Mutating a nanobody against a Micrococcales helix-turn-helix protein

The target is a helix-turn-helix protein from Micrococcales.

Target sequence: MYSEIRLPPGEALWRSNGSAGGVVIPADGCVDLILRDGQEAVAGPSTRWLASGPDGANGSFGLRFPPGRARHLLGVDLHRVADQIVLLEDLVNRGRAMQLREAMIPLEAGPGPTSALSLIAAEVAGSSRWSEAVRRAAFEEAPAKDVSATMSGSDRSFRRRMLATFGYGYATLVRLERARRAQWLLRSGSTIAAAAAETGFADQPHLSREFRRLVGRSPAQFAASSA

Starting nanobody, numbered sequentially along the chain: QVQLQESGGGLEQPGGSLRLSCATSGVTVWNRLIGWYRQAPGKQRELVATFNVAGRIKYADFVEGRFTISRDNAKNTVYLQMNGLRPEDTAVYYCHARIMNRATFPVYDYWGQGTQVTVSS

Here is the predicted structure of the unmutated complex.
């Protein structure tokens, strides 16, 4: 059983119980902090679909950060963990690891906001203005050259900051946002042809190739599973 | 398949130097927890030096500035430069990598076969 709630700045608290694993999870470009069987892990930003692992004996619990929001909190260039999962203690200094562990442990006892999680969410929101502006540009499919000129002054510096902040480049962010919108359209009952046309894919084969990479299913399989 | 192969051990005099190498396959070294442990006879295996996933280095206190960990990402090789060797550095030195399987979520610790370092008294 899976459930989630949204914290005011935009992060999601989630919990999952009883899964044996193997669930196809579409790429979302997000970082997750995960608590499972007393271990704290970081799932880095995903740029390809993945199969879930099994839930812990007492469930699995997580905090999901929207794209580009976790770099300051973790204090690392996120491209180092893109498409990986690592132990929290192997990634961040001891003080940060203890802070995040203490914020996450109460989730096992039941749902409810904690002041520790609220402080973390506020810190993340306070350090995310640049990444939120880039996300808006990507949602609007603004040309990379225009965004780099506005946000960094050079293509090289923009790409470097994208890799550090998001874990991937701007073109990948655009592709992830396009795929998310196509998923929404298919869940809402759009035909595959209509979803491809409305989200700017060249044709159905192009949509299908992107879905297999990013979503882990064909568009038809995805639409059927969401019924 | 992840494989770790150590080399460079041997016999040295106190104050001498050795350079250990760990050749890796099946994993990149630039963004992994990877490093060196040692085990002296009758003792538990202990950390010597490691890179964490962020690229930060940690040394055990007993190193006292004498050893330096480094890596060559193009060769997928991690090194331990050992200077100022002492008899208490006598041990088998192991390359270690930690990898979490994204699909199954378990942590896997991979070890090399070890290379003997002996410092005469």
């Amino acid at each position: 059983m899976y459930s989630e709630i949204r914290l005011p700045p935009g992060e999601a608290l989630w919990r999952s119980n009883g899964s044996a694993g193997g669930v196809v999870i579409p790429a979302d470009g997000c970082v997750d902090l995960i608590l499972r069987d007393g271990q704290e892990a970081v799932a880095g930003p995903s740029t390809r679909w993945l199969a879930s692992g099994p839930d812990g004996a007492n469930g699995s619990f997580g905090l999901r950060f929207p794209p580009g929001r976790a770099r300051h909190l973790l204090g690392v260039d996120l491209h180092r963990v893109a498409d990986q999962i690592v132990l929290l203690e192997d990634l961040v200094n001891r003080g940060r690891a203890m802070q995040l562990r203490e914020a996450m442990i109460p989730l096992e006892a039941g749902p409810g906001p904690t002041s520790a999680l609220s402080l973390i969410a506020a810190e993340v929101a306070g350090s995310s203005r640049w990444s939120e502006a880039v996300r808006r540009a990507a949602f609007e499919e603004a040309p990379a050259k225009d965004v780099s000129a506005t946000m960094s002054g050079s293509d090289r510096s923009f790409r470097r900051r994208m890799l550090a902040t998001f874990g991937y480049g701007y073109a990948t962010l655009v592709r992830l946002e396009r795929a998310r919108r196509a998923q929404w359209l298919l869940r809402s009952g759009s035909t595959i042809a209509a979803a491809a046309a409305e989200t700017g894919f060249a044709d159905q084969p192009h949509l299908s190739r992107e879905f297999r990479r990013l979503v882990g299913r064909s568009p038809a399989q995805f639409a059927a599973s969401s019924a | 398949q992840v494989q770790l192969q150590e080399s460079g051990g041997g016999l040295e005099q106190p104050g001498g130097s050795l350079r250990l190498s760990c050749a890796t396959s099946g994993v990149t070294v630039w963004n992994r927890l990877i490093g060196w442990y040692r085990q002296a006879p009758g003792k538990q295996r202990e950390l010597v030096a490691t890179f964490n996933v962020a690229g930060r280095i940690k040394y055990a206190d007993f190193v006292e500035g004498r050893f330096t960990i480094s890596r060559d990402n193009a060769k997928n090789t991690v090194y331990l430069q050992m200077n100022g060797l002492r008899p208490e550095d006598t041990a088998v030195y192991y390359c270690h990598a930690r990898i979490m399987n994204r699909a199954t979520f378990p942590v896997y610790d991979y070890w090399g076969q070890g290379t003997q370092v002996t410092v005469s008294s």

All structures and binding effects described here come from computation rather than measurement.

Step 1. Problem: What happens when the starting design, our first parent, takes R98Y and R102Y in CDR3? Solution: Predicted binding is greatly reduced, and the variant has no reliable pose. In the parent, R98 forms a salt bridge with target D90, while R102 forms one with target D83, hydrogen-bonds to its backbone and packs against D83, Q84 and I85. Tyrosine cannot supply either positive charge, which probably matters, though the two losses cannot be separated here.

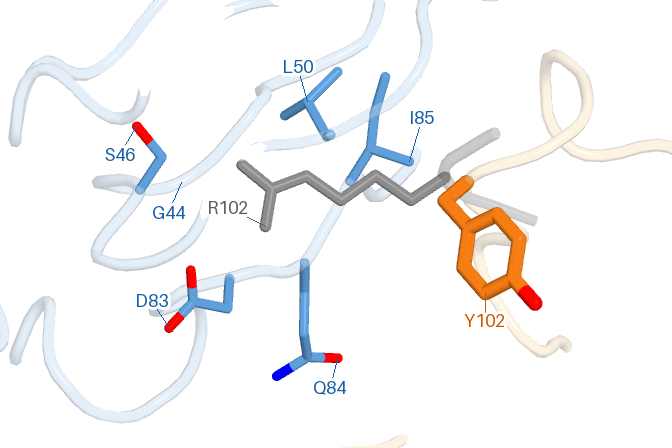
R102Y, laid onto the parent's pose near target D83, Q84 and I85, with the old side chain gray, the new one orange and target residues blue. Each close-up shows one of several predicted models, with close polar atoms joined by dashes; only those that persist from model to model count as bonds in the text.

Step 2. Problem: How does the nanobody fare with V53Q in CDR2 and R98Q and V107K in CDR3? Solution: It is a far poorer predicted binder, with no dependable placement. The parent's V53 nestles against target V86, D90 and L91, and its V107 rests on target L87. Polar side chains plausibly suit these largely hydrophobic spots badly, and Q98 also gives up the charge that pairs with target D90.

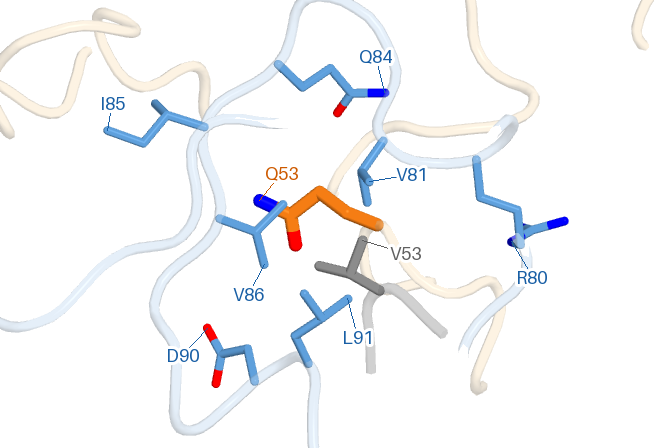
V53Q beside target R80, V86, D90 and L91.

Step 3. Problem: What is the effect of N31H in CDR1 together with R56Q in CDR2? Solution: Predicted binding is sharply reduced, and the pose becomes uncertain. Both original side chains hydrogen-bond to the target's backbone, N31 at R80 and R56 at G75 and L91. Such bonds depend on reach and angle, which a bulkier histidine or a shorter glutamine may fail to match.

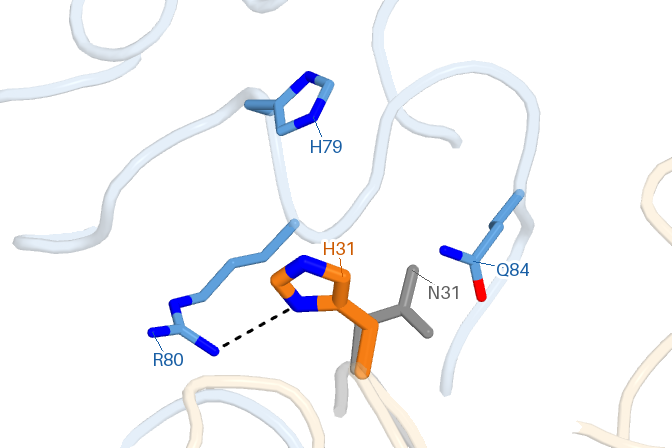
N31H near target H79, R80 and Q84.

Step 4. Problem: What does T28P do in CDR1? Solution: Predicted binding is improved, and this variant becomes the parent. Neither threonine nor proline holds a steady contact with the target. Nearby, binder R32 trades its hydrogen bond to target Q84 for packing against it. Proline may steady the loop, but the contacts do not explain the gain.

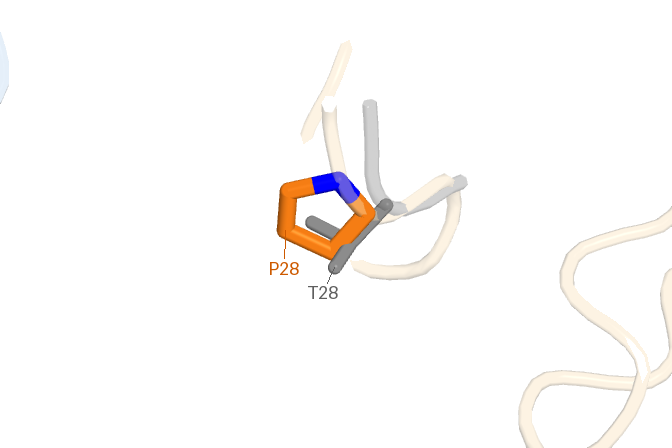
T28P, with no target residue close enough to draw.

Step 5. Problem: How do L33R in CDR1 and T104D and F105Y in CDR3 compare with the new parent? Solution: They give a better predicted binder, and all three are carried forward. L33 only packs against target D90, whereas R33 keeps that contact and adds a salt bridge. Position 104 just grazes the target either way. Y105 still lies against target R36 and I85, exchanging I34 for G53, and binder R98 now leans on target L87. The added charge pair is a plausible contributor, but this step cannot apportion credit.

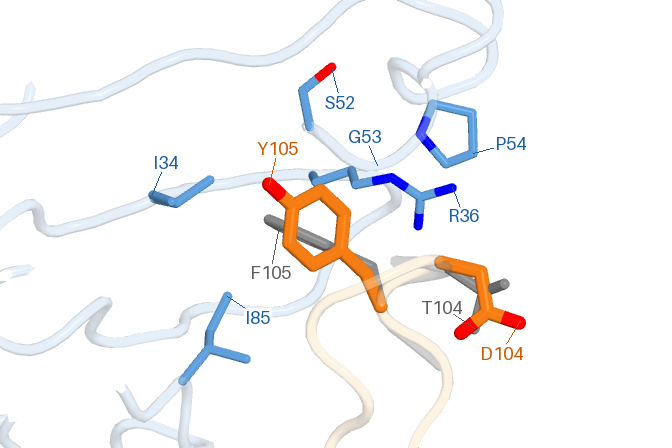
F105Y and T104D near target I34, R36, G53, P54 and I85.

Step 6. Problem: Does I57A in CDR2 make a difference? Solution: Predicted binding is essentially unchanged, so the parent stays. Neither residue makes a lasting contact with the target, so trimming the side chain presumably takes nothing from the interface.

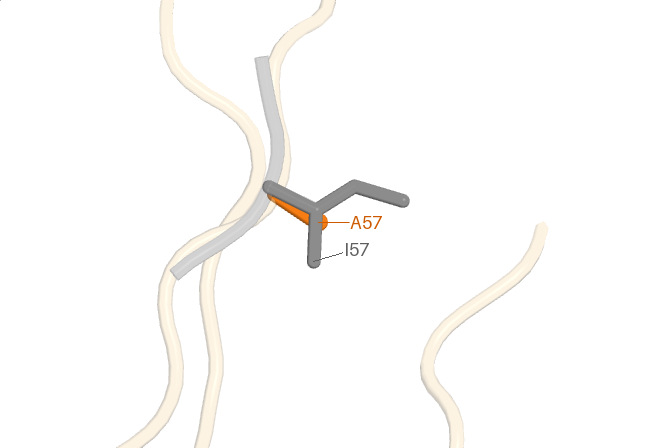
I57A, with no target residue within drawing range.

Step 7. Problem: What follows from R98S alone in CDR3? Solution: The nanobody becomes a much poorer predicted binder and lacks a trustworthy pose. The parent's R98 packs against target L87 and forms salt bridges with E89 and D90. Serine has neither the length nor the charge for this. Tyrosine and glutamine also accompany large losses in steps 1 and 2, which suggests that this acidic patch calls for a long, positive side chain.

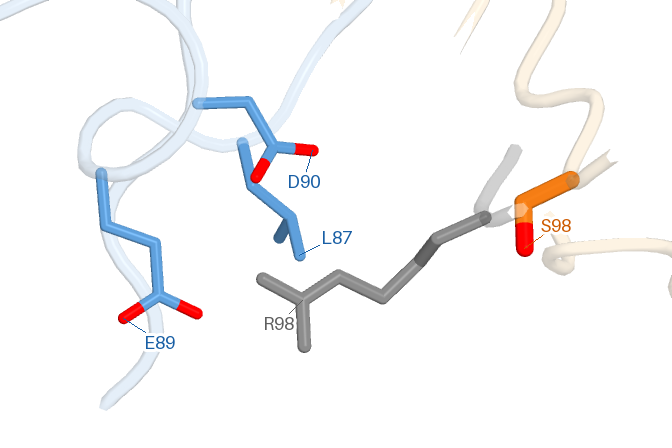
R98S facing target L87, E89 and D90.

Step 8. Problem: What comes of W30K and N31Y in CDR1 with V53Y in CDR2? Solution: Predicted binding is heavily reduced, and no convincing pose emerges. In the parent, all three residues hydrogen-bond to target R80, and W30 packs against it and H79. Lysine swaps a broad ring for a positive charge beside that arginine, while the tyrosines may crowd spaces fitted to smaller residues. Any of these could be responsible.

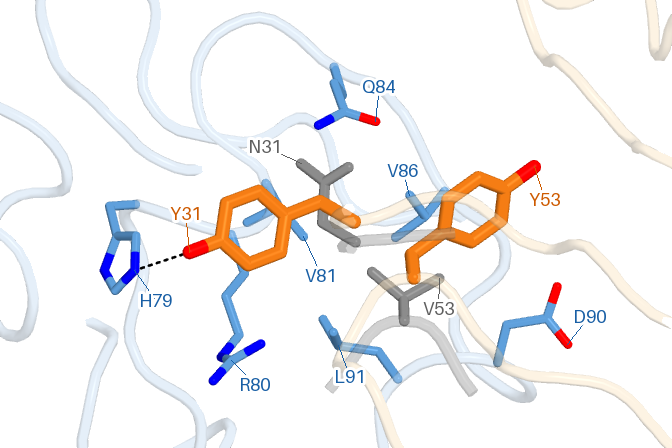
V53Y and N31Y near target H79, R80, Q84, V86, D90 and L91.

Step 9. Problem: How does the parent respond to V53G and G55A in CDR2 plus D104E in CDR3? Solution: The result is a far poorer predicted binder whose placement is unresolved. The original G55 and D104 only brush the target, whereas V53 packs against target V86, D90 and L91 and bonds through its backbone to R80 and D90. Glycine removes that side chain and may loosen the loop. With glutamine and tyrosine also appearing in poor variants, a compact hydrophobic residue seems to fit best, though position 53 never changes alone.

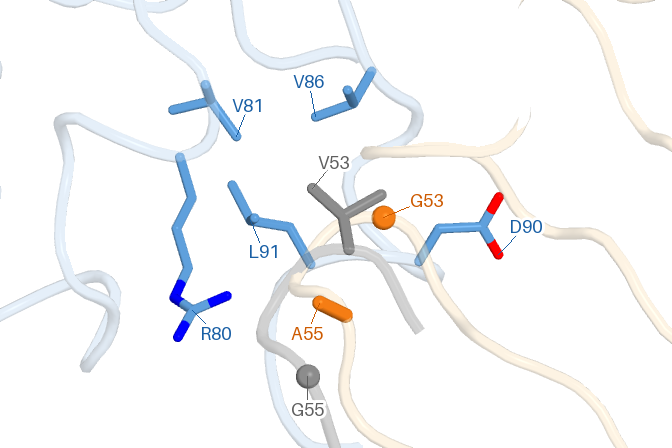
V53G and G55A near target R80, V81, V86, D90 and L91.

Step 10. Problem: What do K58D in CDR2 and P106Q in CDR3 bring? Solution: Predicted binding is greatly improved, and the pair joins the parent. Position 58 has no steady target contact before or after, and Q106 only skims target R36, where proline makes no stable contact. Binder Y105 gains a hydrogen bond to the backbone of target G53, while binder R102 stops packing against D83. Removing proline may let CDR3 settle differently, but these small shifts do not account for so large a gain.

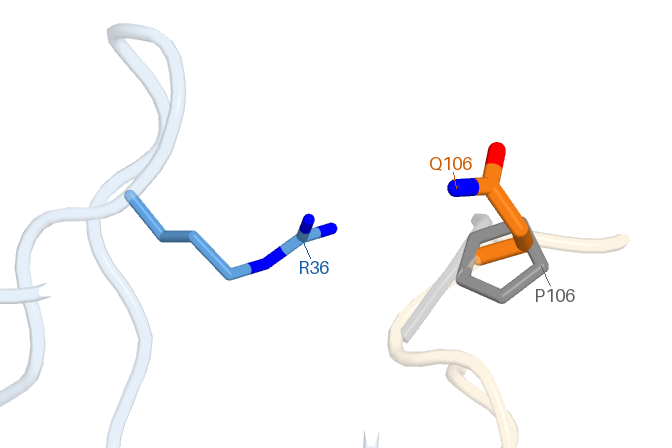
P106Q beside target R36.

Step 11. Problem: What changes with N52D in CDR2 and Y105F in CDR3? Solution: Predicted binding stays about level, and neither mutation is kept. D52 packs against target D90 as asparagine does, despite its negative charge. F105 loses the hydrogen bond to target G53 but still covers R36, G53 and I85, and adds P54. Binder M100 loses touch with target Q39. Preserving side-chain shape appears to be enough here.

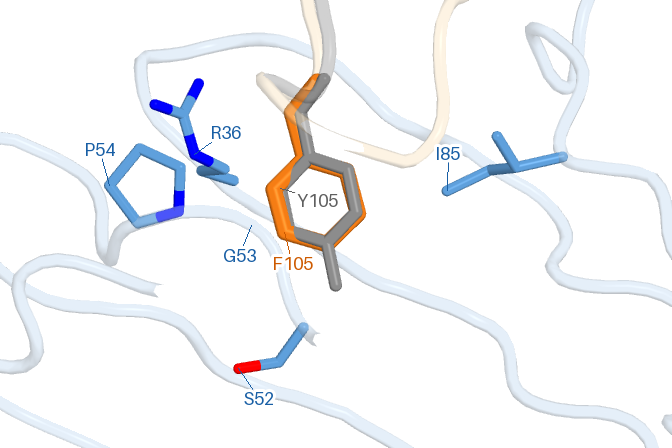
Y105F among target R36, G53, P54 and I85.

Step 12. Problem: What is the consequence of R32Y in CDR1? Solution: This is a poorer predicted binder. The parent's R32 hydrogen-bonds to and packs against target Q84, while tyrosine finds no steady partner. Binder W30 also loses its hold on target H79 and R80. New contacts from binder N31 to Q84 and binder N52 to the L91 backbone apparently do not compensate, so R32 may help position the whole loop.

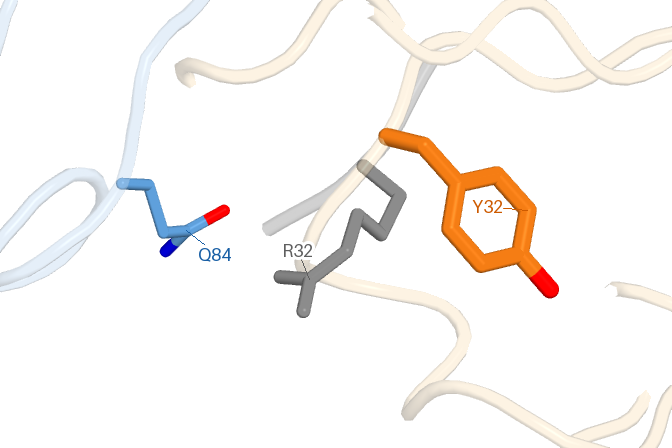
R32Y next to target Q84.

Step 13. Problem: How do N52E in CDR2 and Y105R in CDR3 perform? Solution: Predicted binding is strongly reduced. E52 trades packing against target D90 for a close approach of two negative charges. R105 puts a positive charge beside target R36 and, despite a backbone hydrogen bond there, loses the I85 contact and the bond to G53. Repulsion at either site is a likely cause. Since aspartate is tolerated at 52 in step 11, any penalty from glutamate would seem to involve its longer reach.

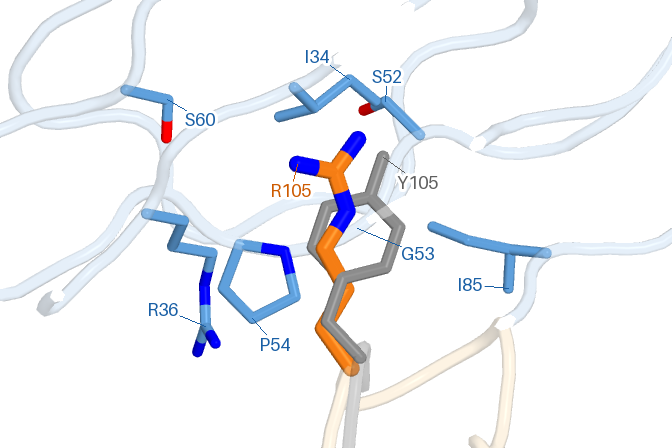
Y105R near target I34, R36, G53 and I85.

Step 14. Problem: What does N31P do in CDR1? Solution: It makes a much poorer predicted binder. Proline still packs against target R80 but loses asparagine's hydrogen bond to its backbone. Binder W30 and V53 lose their own bonds to R80, and W30 slips off target H79. Together with the histidine and tyrosine variants, this suggests that a small hydrogen-bonding residue at 31 organizes the contacts around R80.

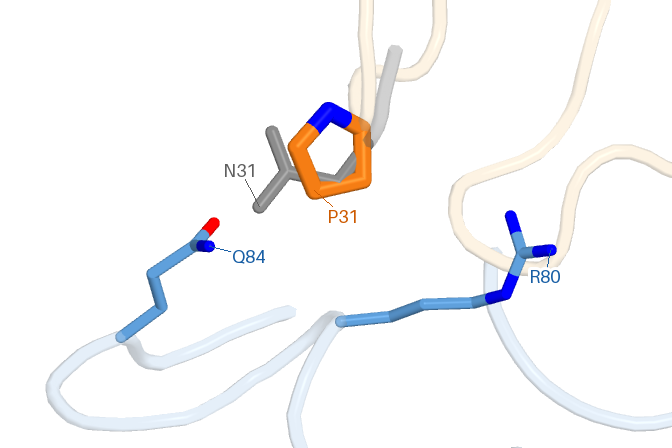
N31P beside target R80 and Q84.

Step 15. Problem: What about Y105F by itself in CDR3? Solution: Predicted binding is effectively unchanged, and the parent keeps tyrosine. The ring still packs against target R36, G53 and I85, although the hydrogen bond to G53 goes, as does binder M100's contact with target Q39. The ring therefore seems to matter more than the hydroxyl.

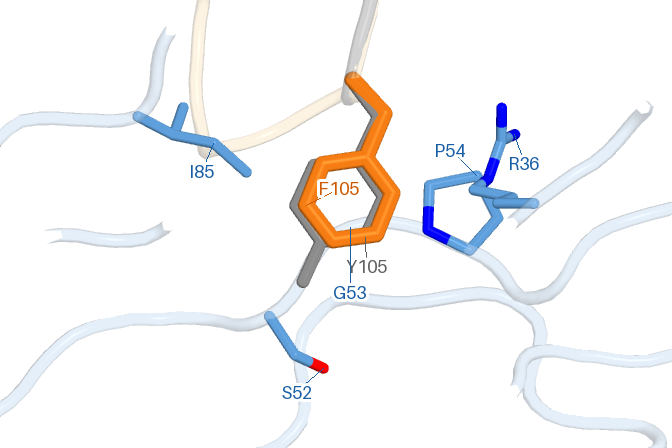
Y105F near target R36, S52, G53 and I85.

Step 16. Problem: How does D104T in CDR3 compare with the parent? Solution: Predicted binding is much the same, so aspartate stays. Both residues make only glancing contact around target R36 and P54, and binder R102 gains a hydrogen bond to the D83 backbone. With the reversals at 104 and 105 each neutral, L33R is the likeliest source of the gain in step 5, though it is never tested alone.

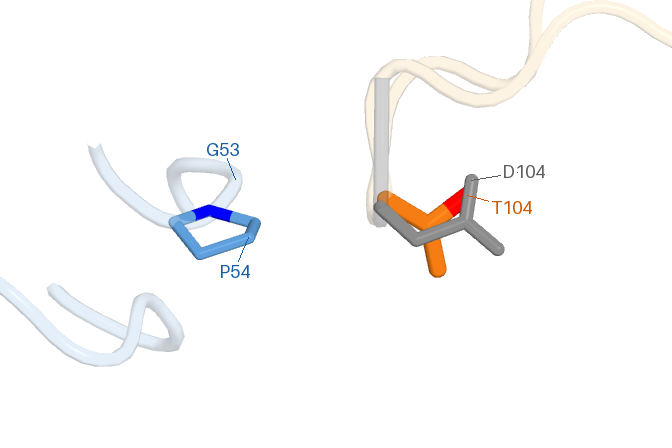
D104T near target G53 and P54.

The best design is the parent from step 10, carrying T28P, L33R, K58D, T104D, F105Y and P106Q. It is a far better predicted binder than the start, and its modelled interface is confident.

Final sequence: QVQLQESGGGLEQPGGSLRLSCATSGVPVWNRRIGWYRQAPGKQRELVATFNVAGRIDYADFVEGRFTISRDNAKNTVYLQMNGLRPEDTAVYYCHARIMNRADYQVYDYWGQGTQVTVSS

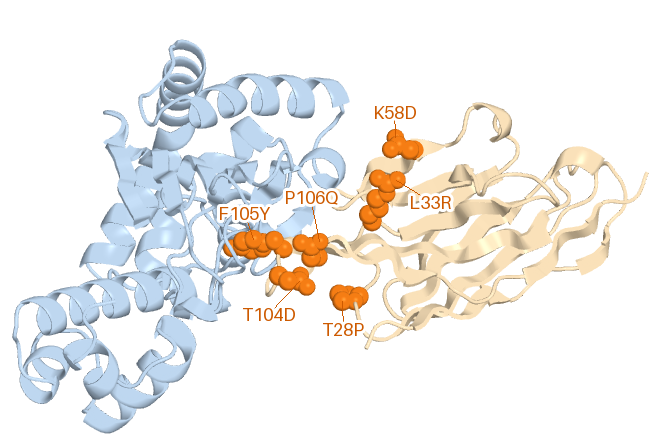
The final complex, with the target pale blue, the binder pale orange and side chains that differ from the start as orange spheres.

What does this target want from a binder? The predictions favor long, positive side chains at its acidic E89 and D90, above all binder R98 and probably R33. Around target H79, R80 and Q84, they favor the broad ring of binder W30, the small amide of N31 and the reach of R32. The hydrophobic stretch at target I85, V86, L87 and L91 is met by binder V53, M100 and V107, with R102 alongside I85 and an aromatic ring at 105, either tyrosine or phenylalanine. Binder P28 and the D58 and Q106 pair are favored despite little direct contact, while positions 57 and 104 tolerate the changes made there singly. The predictions argue against removing R98, placing proline at 31 or tyrosine at 32. Less certainly, they also disfavor changing the size or polarity of V53, or pushing like charges toward target D90 and R36.